The target is a tetratricopeptide repeat protein from Nitrospirota.

Target sequence: MSDPVTHASNQTVHPAERYERGIALKKAGLYKAAIEQLELATVDRSLAVKAYAQIGLCYKLSGRYEEAVPAFQQALKATPVSSKETVQILYVLGRTLESLGRIAETLEAYRWIRREDSEYRDVAERIERLSTRRPTVPAKTS

Starting minibinder: MIEEKLSLEEAKKELKEILKNAKKGDELYAKNDDPGYPEPIIIKIDAETDENDIEFLEADLDDLKEDGYYFVIRKKE

Modelled complex:
């Protein structure tokens, strides 16, 4: 009975434990429950980047692309973000934006990746295609 | 060297196996035979790769599959 969380009626579990619970729930495909746990982990600044990024992944994996975008953007704002983390988050964000037809934002994300790692994945080719590609039906204007 | 084509689910499983046996040197690639996709993408897994990174890589594989990429494991020996 030395755990302060036990004394505080379990309202505030250690953020790292919340994060690990969220990851386990995500791996089980329980995305809503995962997001709830991961949101509680975002209060710890040392975990905020990872927690927001994982929330974004949960939204994306459950097909909720519009909701994934602000989660990934929050992860990028929770600086400092390492160059490696920046590129990882920007790539999934860019792919999510591309699936949504938000091309201007997609190009911004991909150009940021190129500044960090000029040969990352297929980013250079994607920029080229998106700069000359015709919009398809369901793509959003702007 | 041995190259084997993998389904999306097999490729995701291989990410974890490559991480567990990183010194073995197996490599995962994404390939697309359509014009405009000239080079395979190597899916890098190294000593700094952790479980969090694997989850990003799985999401990346989903996106690459949507674009028409297929996956190949290149096994040493």
């Amino acid at each position: 009975m030395s755990d302060p969380v036990t004394h505080a009626s379990n309202q505030t579990v250690h953020p790292a434990e919340r994060y690990e619970r969220g990851i386990a729930l995500k791996k089980a495909g329980l995305y809503k429950a995962a997001i709830e746990q991961l949101e509680l982990a975002t209060v710890d600044r040392s975990l905020a980047v990872k927690a927001y990024a994982q929330i974004g992944l949960c939204y994306k994996l459950s097909g909720r692309y519009e909701e994934a975008v602000p989660a990934f953007q929050q992860a990028l704002k929770a600086t400092p973000v390492s160059s490696k983390e920046t590129v990882q988050i920007l790539y999934v964000l860019g792919r999510t934006l591309e699936s949504l037809g938000r091309i201007a934002e997609t190009l911004e994300a991909y150009r940021w990746i190129r500044r960090e790692d000029s040969e990352y994945r297929d980013v250079a080719e994607r920029i080229e295609r998106l700069s000359t590609r015709r919009p398809t039906v369901p793509a959003k204007t702007s | 060297m041995i190259e084997e084509k993998l389904s999306l689910e097999e490729a995701k499983k291989e990410l974890k196996e490559i991480l567990k046996n990183a010194k073995k040197g197996d490599e995962l690639y994404a390939k697309n035979d359509d014009p405009g996709y000239p080079e395979p993408i190597i899916i890098k897994i190294d000593a700094e790769t952790d479980e969090n990174d694997i989850e990003f890589l799985e999401a990346d594989l989903d996106d690459l599959k949507e674009d028409g990429y297929y996956f190949v494991i290149r096994k040493k020996e």

All structures and binding changes here come from a computational model judging predicted interfaces, not from measurement.

## Round 1

What happens when the binder has glutamate in place of Ile41 and serine in place of Asp67?

Predicted binding is much weaker. Loop residue 41 trades packing against target Arg121 and Asp122 for salt bridges to Arg126 and Arg129, while helix residue 67 loses its bridges to target Arg95 and Arg126. The binder shifts, and the new charge pairs apparently cannot compensate.

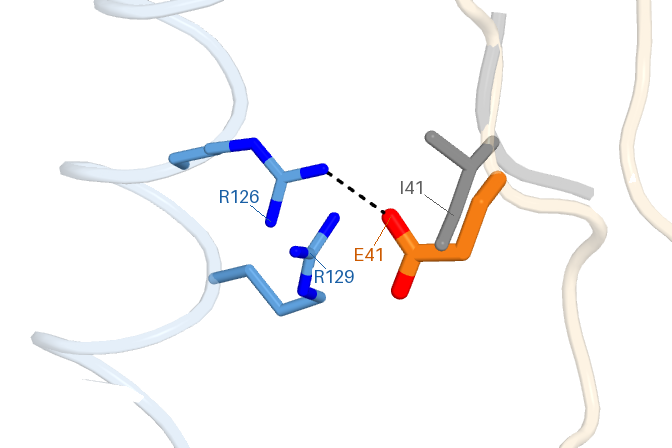
Glutamate (orange) in place of Ile41 (gray, overlaid on the new pose), with target Arg126 and Arg129 in blue. Each close-up shows one of several predicted models, with close polar atoms joined by dashes; only those that persist from model to model count as bonds in the text.

## Round 2

How does the starting design fare with phenylalanine in place of Tyr37, tyrosine of Asp53, isoleucine of Phe56 and glycine of Asp60?

It is a far poorer predicted binder and cannot be placed reliably. Originally, Phe56 sits among target Ala53, Leu57, Gln88, Ile89 and Val92, while Asp53 and Asp60 pair with target Lys84 and Arg121. Disturbing this largely hydrophobic contact and its flanking charges together is a plausible cause.

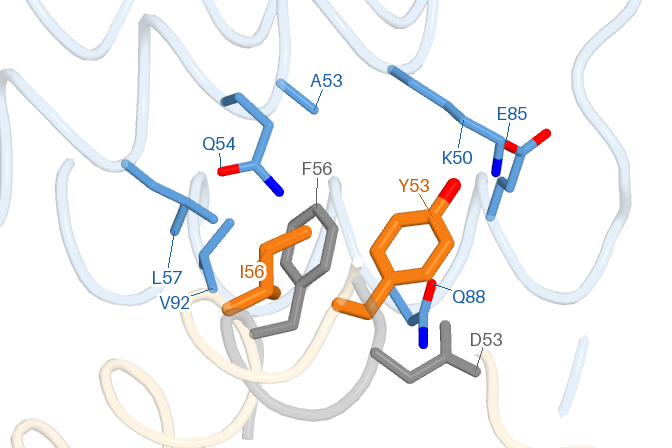
Isoleucine in place of Phe56 and tyrosine in place of Asp53, overlaid on the earlier pose near target Leu57, Gln88 and Val92.

## Round 3

What about proline in place of Glu55 and glutamate in place of Asp63, both in the second helix?

This variant is expected to be a weaker binder. Glu63 bridges target Lys60 and Arg95, but position 55 loses its bridge to target Lys26, and binder Phe56 loses touch with target Leu57 and Val92. Proline, lacking a backbone NH, may strain the helix.

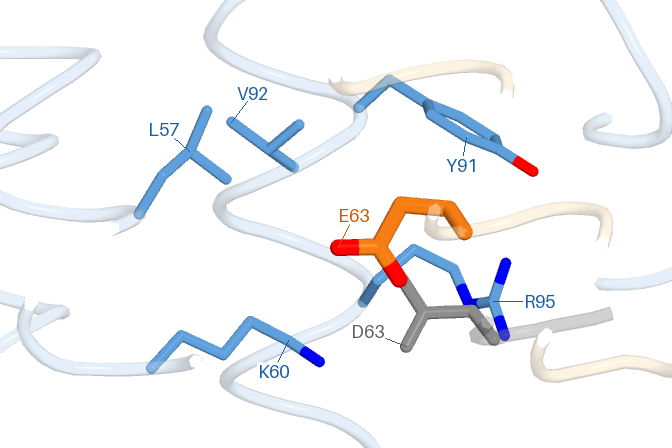
Glutamate in place of Asp63, near target Lys60 and Arg95.

## Round 4

What follows from methionine in place of Ile41 and aspartate in place of Phe56?

Predicted binding is far weaker, with no dependable pose. The likelier culprit is Asp56, since a small, charged side chain is ill suited to the nonpolar patch that the ring covered.

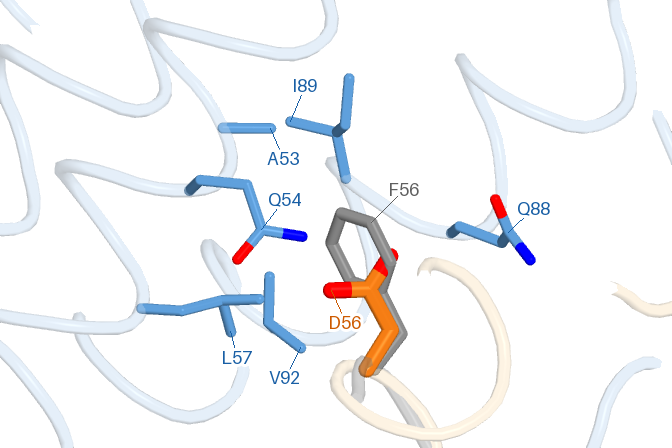
Aspartate in place of Phe56, overlaid on the earlier pose near target Leu57, Ile89 and Val92.

## Round 5

How do glutamine in place of Glu39 and tryptophan in place of Leu57 affect the design?

They make it a better predicted binder, and it becomes the current lead. Loop residue 39 makes no lasting target contact in either form. On the binder's helix, Leu57 only grazed target Arg121, whereas tryptophan packs against it. Aromatic rings suit arginine's flat, charged end, so tryptophan probably contributes, though neither substitution is tested alone.

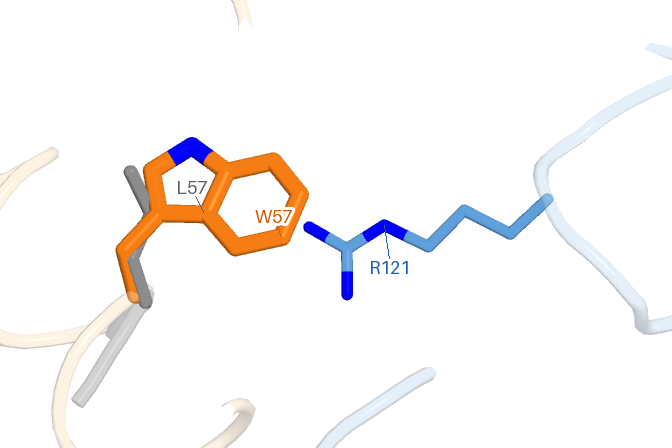
Tryptophan in place of binder Leu57, beside target Arg121.

## Round 6

What if the current lead takes phenylalanine in place of both Glu51 and Asp53, glutamate in place of Asp60 and lysine in place of Tyr69?

It is expected to be a much weaker binder, and its placement is uncertain. Glu51 was peripheral, but both aspartates formed salt bridges and Tyr69 hydrogen-bonded to target Asp122. Disrupting any of these could matter.

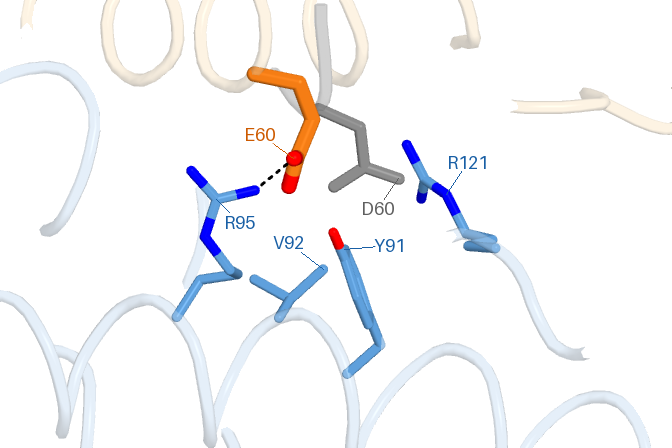
Glutamate in place of Asp60, near target Tyr91 and Arg121.

## Round 7

What comes of alanine in place of Tyr37 and proline in place of Asp53?

The result is a much poorer predicted binder with no trustworthy pose. Alanine removes a loop ring that lay against target Asp122, Glu125, Arg126 and Arg129. Proline cannot reproduce Asp53's bonds to target Lys84 and Gln88.

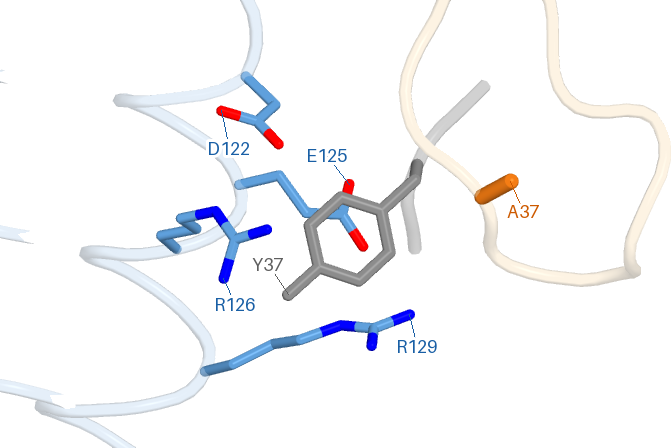
Alanine in place of Tyr37, with target Asp122, Glu125, Arg126 and Arg129.

## Round 8

What is the effect of lysine in place of Ile41, tyrosine of Asp50, isoleucine of Asp62 and glutamine of Asp63?

Predicted binding is far weaker, and the new contacts are uncertain. Asp50 and Asp62 hardly reached the target, but Asp63 paired with its Lys60. Removing acids while adding lysine probably suits this positively charged surface poorly.

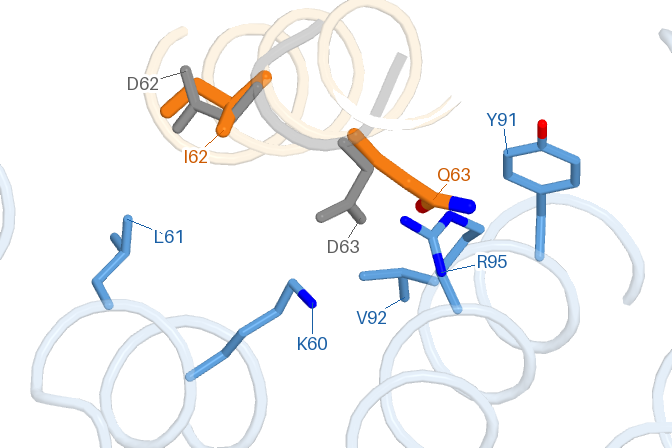
Glutamine in place of Asp63 and isoleucine in place of Asp62, overlaid on the earlier pose near target Lys60, Leu61 and Arg95.

## Round 9

How does the current lead respond to arginine in place of Gly36, methionine of Phe56, tryptophan of Leu64 and tyrosine of Asp67?

It becomes a far poorer predicted binder. Trp64 and Tyr67 add packing and hydrogen bonds, but the salt bridges to target Arg95 and Arg126 from position 67 disappear. Met56 misses target Ala53, and Arg36 puts positive charge beside target Arg129. These costs seem to outweigh the added contact.

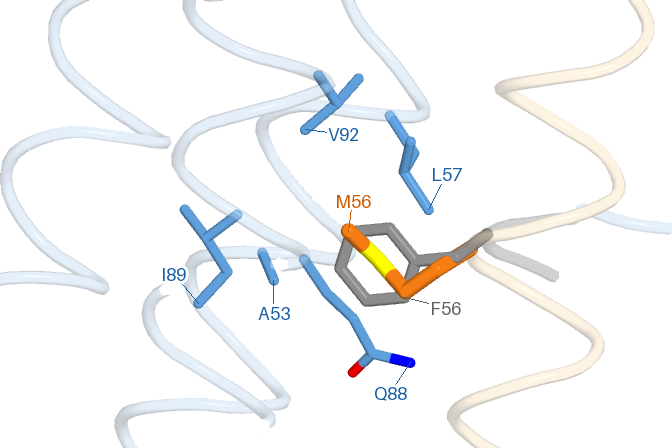
Methionine in place of Phe56, near target Ala53, Gln88, Ile89 and Val92.

## Round 10

What about valine in place of Ile41, aspartate of Asn52, glutamate of Asp53 and asparagine of Asp67?

A much weaker binder is expected, with no reliable placement. Each change is chemically modest, but lengthening residue 53 and neutralizing residue 67 may upset salt bridges at both ends of the helix.

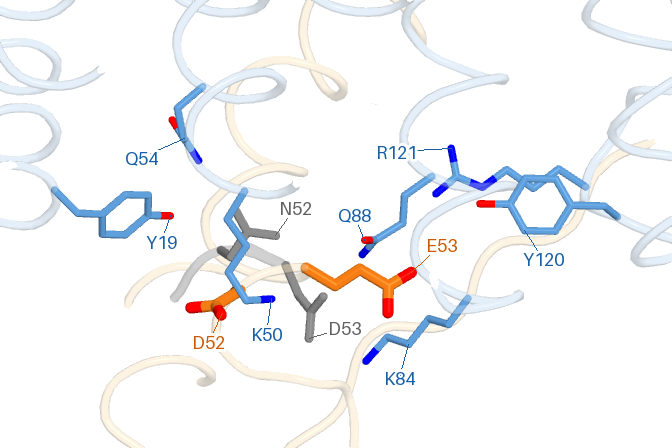
Aspartate in place of Asn52 and glutamate in place of Asp53, overlaid on the earlier pose near target Lys50, Lys84 and Gln88.

## Round 11

What happens with alanine in place of Asp50 and aspartate in place of Glu55?

Predicted binding is much weaker. Residue 50 loses a glancing contact with target Lys50, and the shorter Asp55 reaches target Lys26 but no longer Lys27. The binder shifts and its Tyr37 loses much of its packing, which may explain the size of the effect.

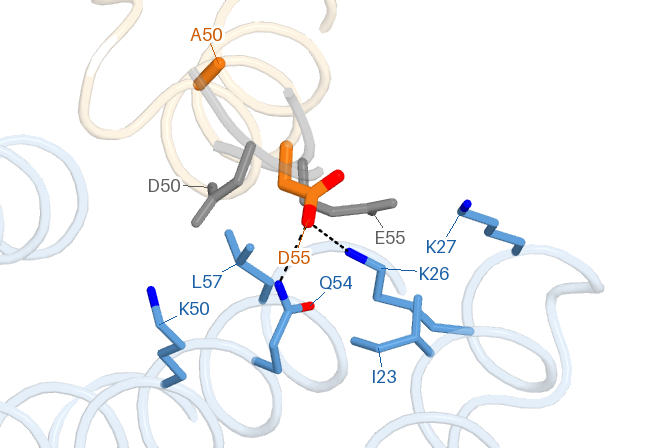
Aspartate in place of Glu55 and alanine in place of Asp50, near target Lys26, Lys27 and Lys50.

## Round 12

How does phenylalanine in place of Tyr37 fare alongside aspartate in place of Asn52?

Predicted binding is essentially unchanged, and the current lead stays. Phe37 keeps the ring's packing but loses the hydrogen bond to target Arg129. Asp52 bridges target Lys50 and hydrogen-bonds to target Tyr19. The effects may be small, or may cancel.

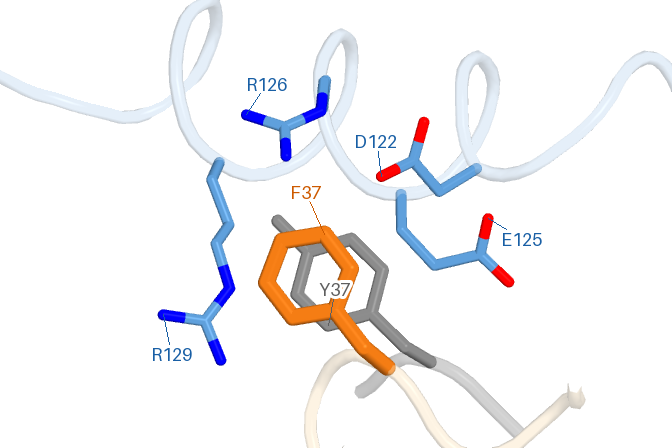
Phenylalanine in place of Tyr37, with target Asp122, Glu125, Arg126 and Arg129.

## Round 13

What do arginine in place of Asn52 and glutamine in place of Glu66 do?

They give a poorer predicted binder. Arg52 pairs with target Glu85 but may be repelled by nearby target Lys50, and binder Glu55 loses its bridge to target Lys27. Residue 66 has no lasting target contact either way.

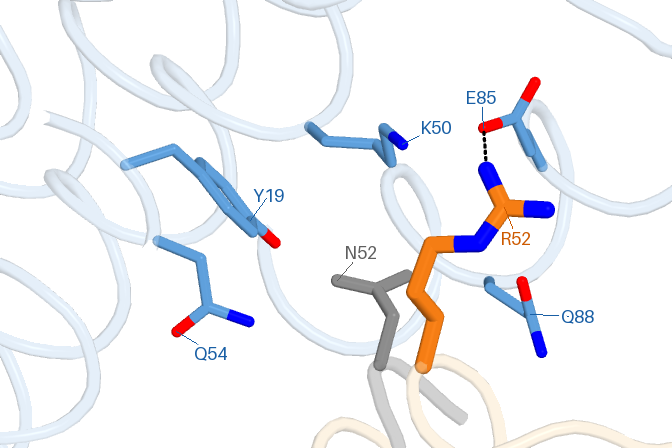
Arginine in place of Asn52, near target Lys50 and Glu85.

## Round 14

What results from lysine in place of Tyr37, tyrosine in place of Glu55, and leucine in place of both Ile43 and Trp57?

This design is expected to be a stronger binder and becomes the current lead. Tyr55 exchanges salt bridges for packing against target Ile23, Lys27 and Gln54. Lys37 pairs with target Glu125, despite lying near target Arg129. Strand residue Leu43 has no steady target contact, and binder Leu57 again only grazes target Arg121, but binder Pro38 and Pro40 now rest against target Asp122 and Arg121. That loop packing may make tryptophan dispensable, though credit cannot be divided among the substitutions.

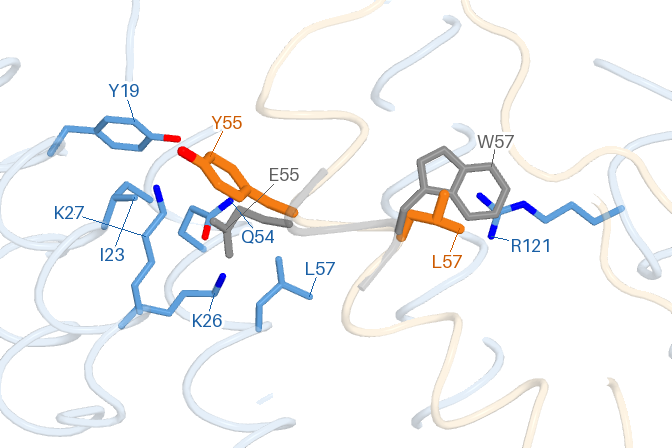
Tyrosine in place of Glu55 and leucine in place of Trp57, with target Ile23, Lys27, Gln54 and Arg121.

## Round 15

What if this lead has aspartate in place of Asn52 and glutamate in place of Ala59?

Predicted binding is far weaker. Residue 52 swaps a hydrogen bond to target Glu85 for a bridge to target Lys50, while Glu59 presses on target Leu57. Asp52 was tolerated in round 12, so a charge against leucine is the likelier problem, although the surrounding design has since changed.

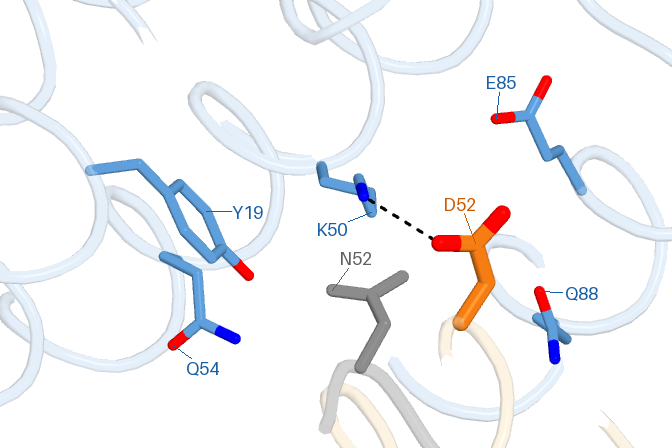
Aspartate in place of Asn52, near target Lys50 and Glu85.

## Round 16

What about phenylalanine in place of Leu43 and asparagine in place of Asp62?

The variant is a poorer predicted binder. Phe43 reaches target Arg121 as binder Pro40 loses that contact, and residue 62 still only brushes target Leu61. The contacts offer no clear explanation.

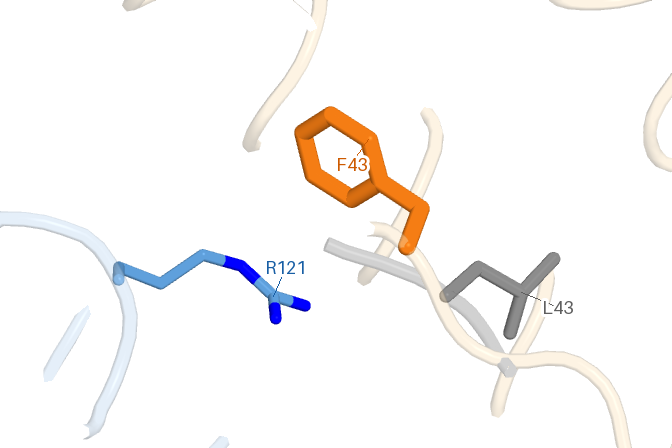
Phenylalanine in place of Leu43, beside target Arg121.

## What the predictions favor

The best design comes from round 14 and is a far better predicted binder than the start. It carries Lys37, Gln39, Leu43 and Tyr55.

Final sequence: MIEEKLSLEEAKKELKEILKNAKKGDELYAKNDDPGKPQPIILKIDAETDENDIYFLEADLDDLKEDGYYFVIRKKE

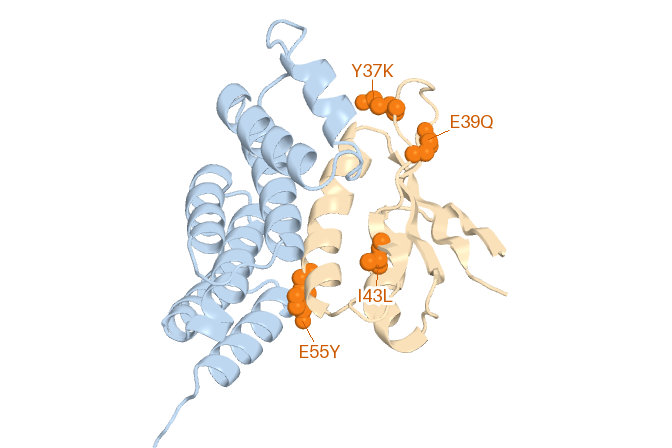
The final complex, with the target pale blue, the binder pale orange and side chains that differ from the start as orange spheres.

The predictions favor a binder helix with Phe56 on the target's hydrophobic patch around Ile89 and Val92. Aspartates flank it: 53 pairs with target Lys84, 60 with Arg121, 63 with Lys60, and 67 with Arg95 and Arg126. The best combination also has aromatic packing at 55, a small polar residue at 52, and a loop that offers Lys37 to target Glu125 and prolines to target Arg121 and Asp122.

Because substitutions always come in groups, the warnings are inferences. The predictions argue against replacing Phe56, removing the bridging aspartates, putting proline in the helix, placing glutamate at 59, or adding arginine at 36 or 52 beside the target's own positive charges.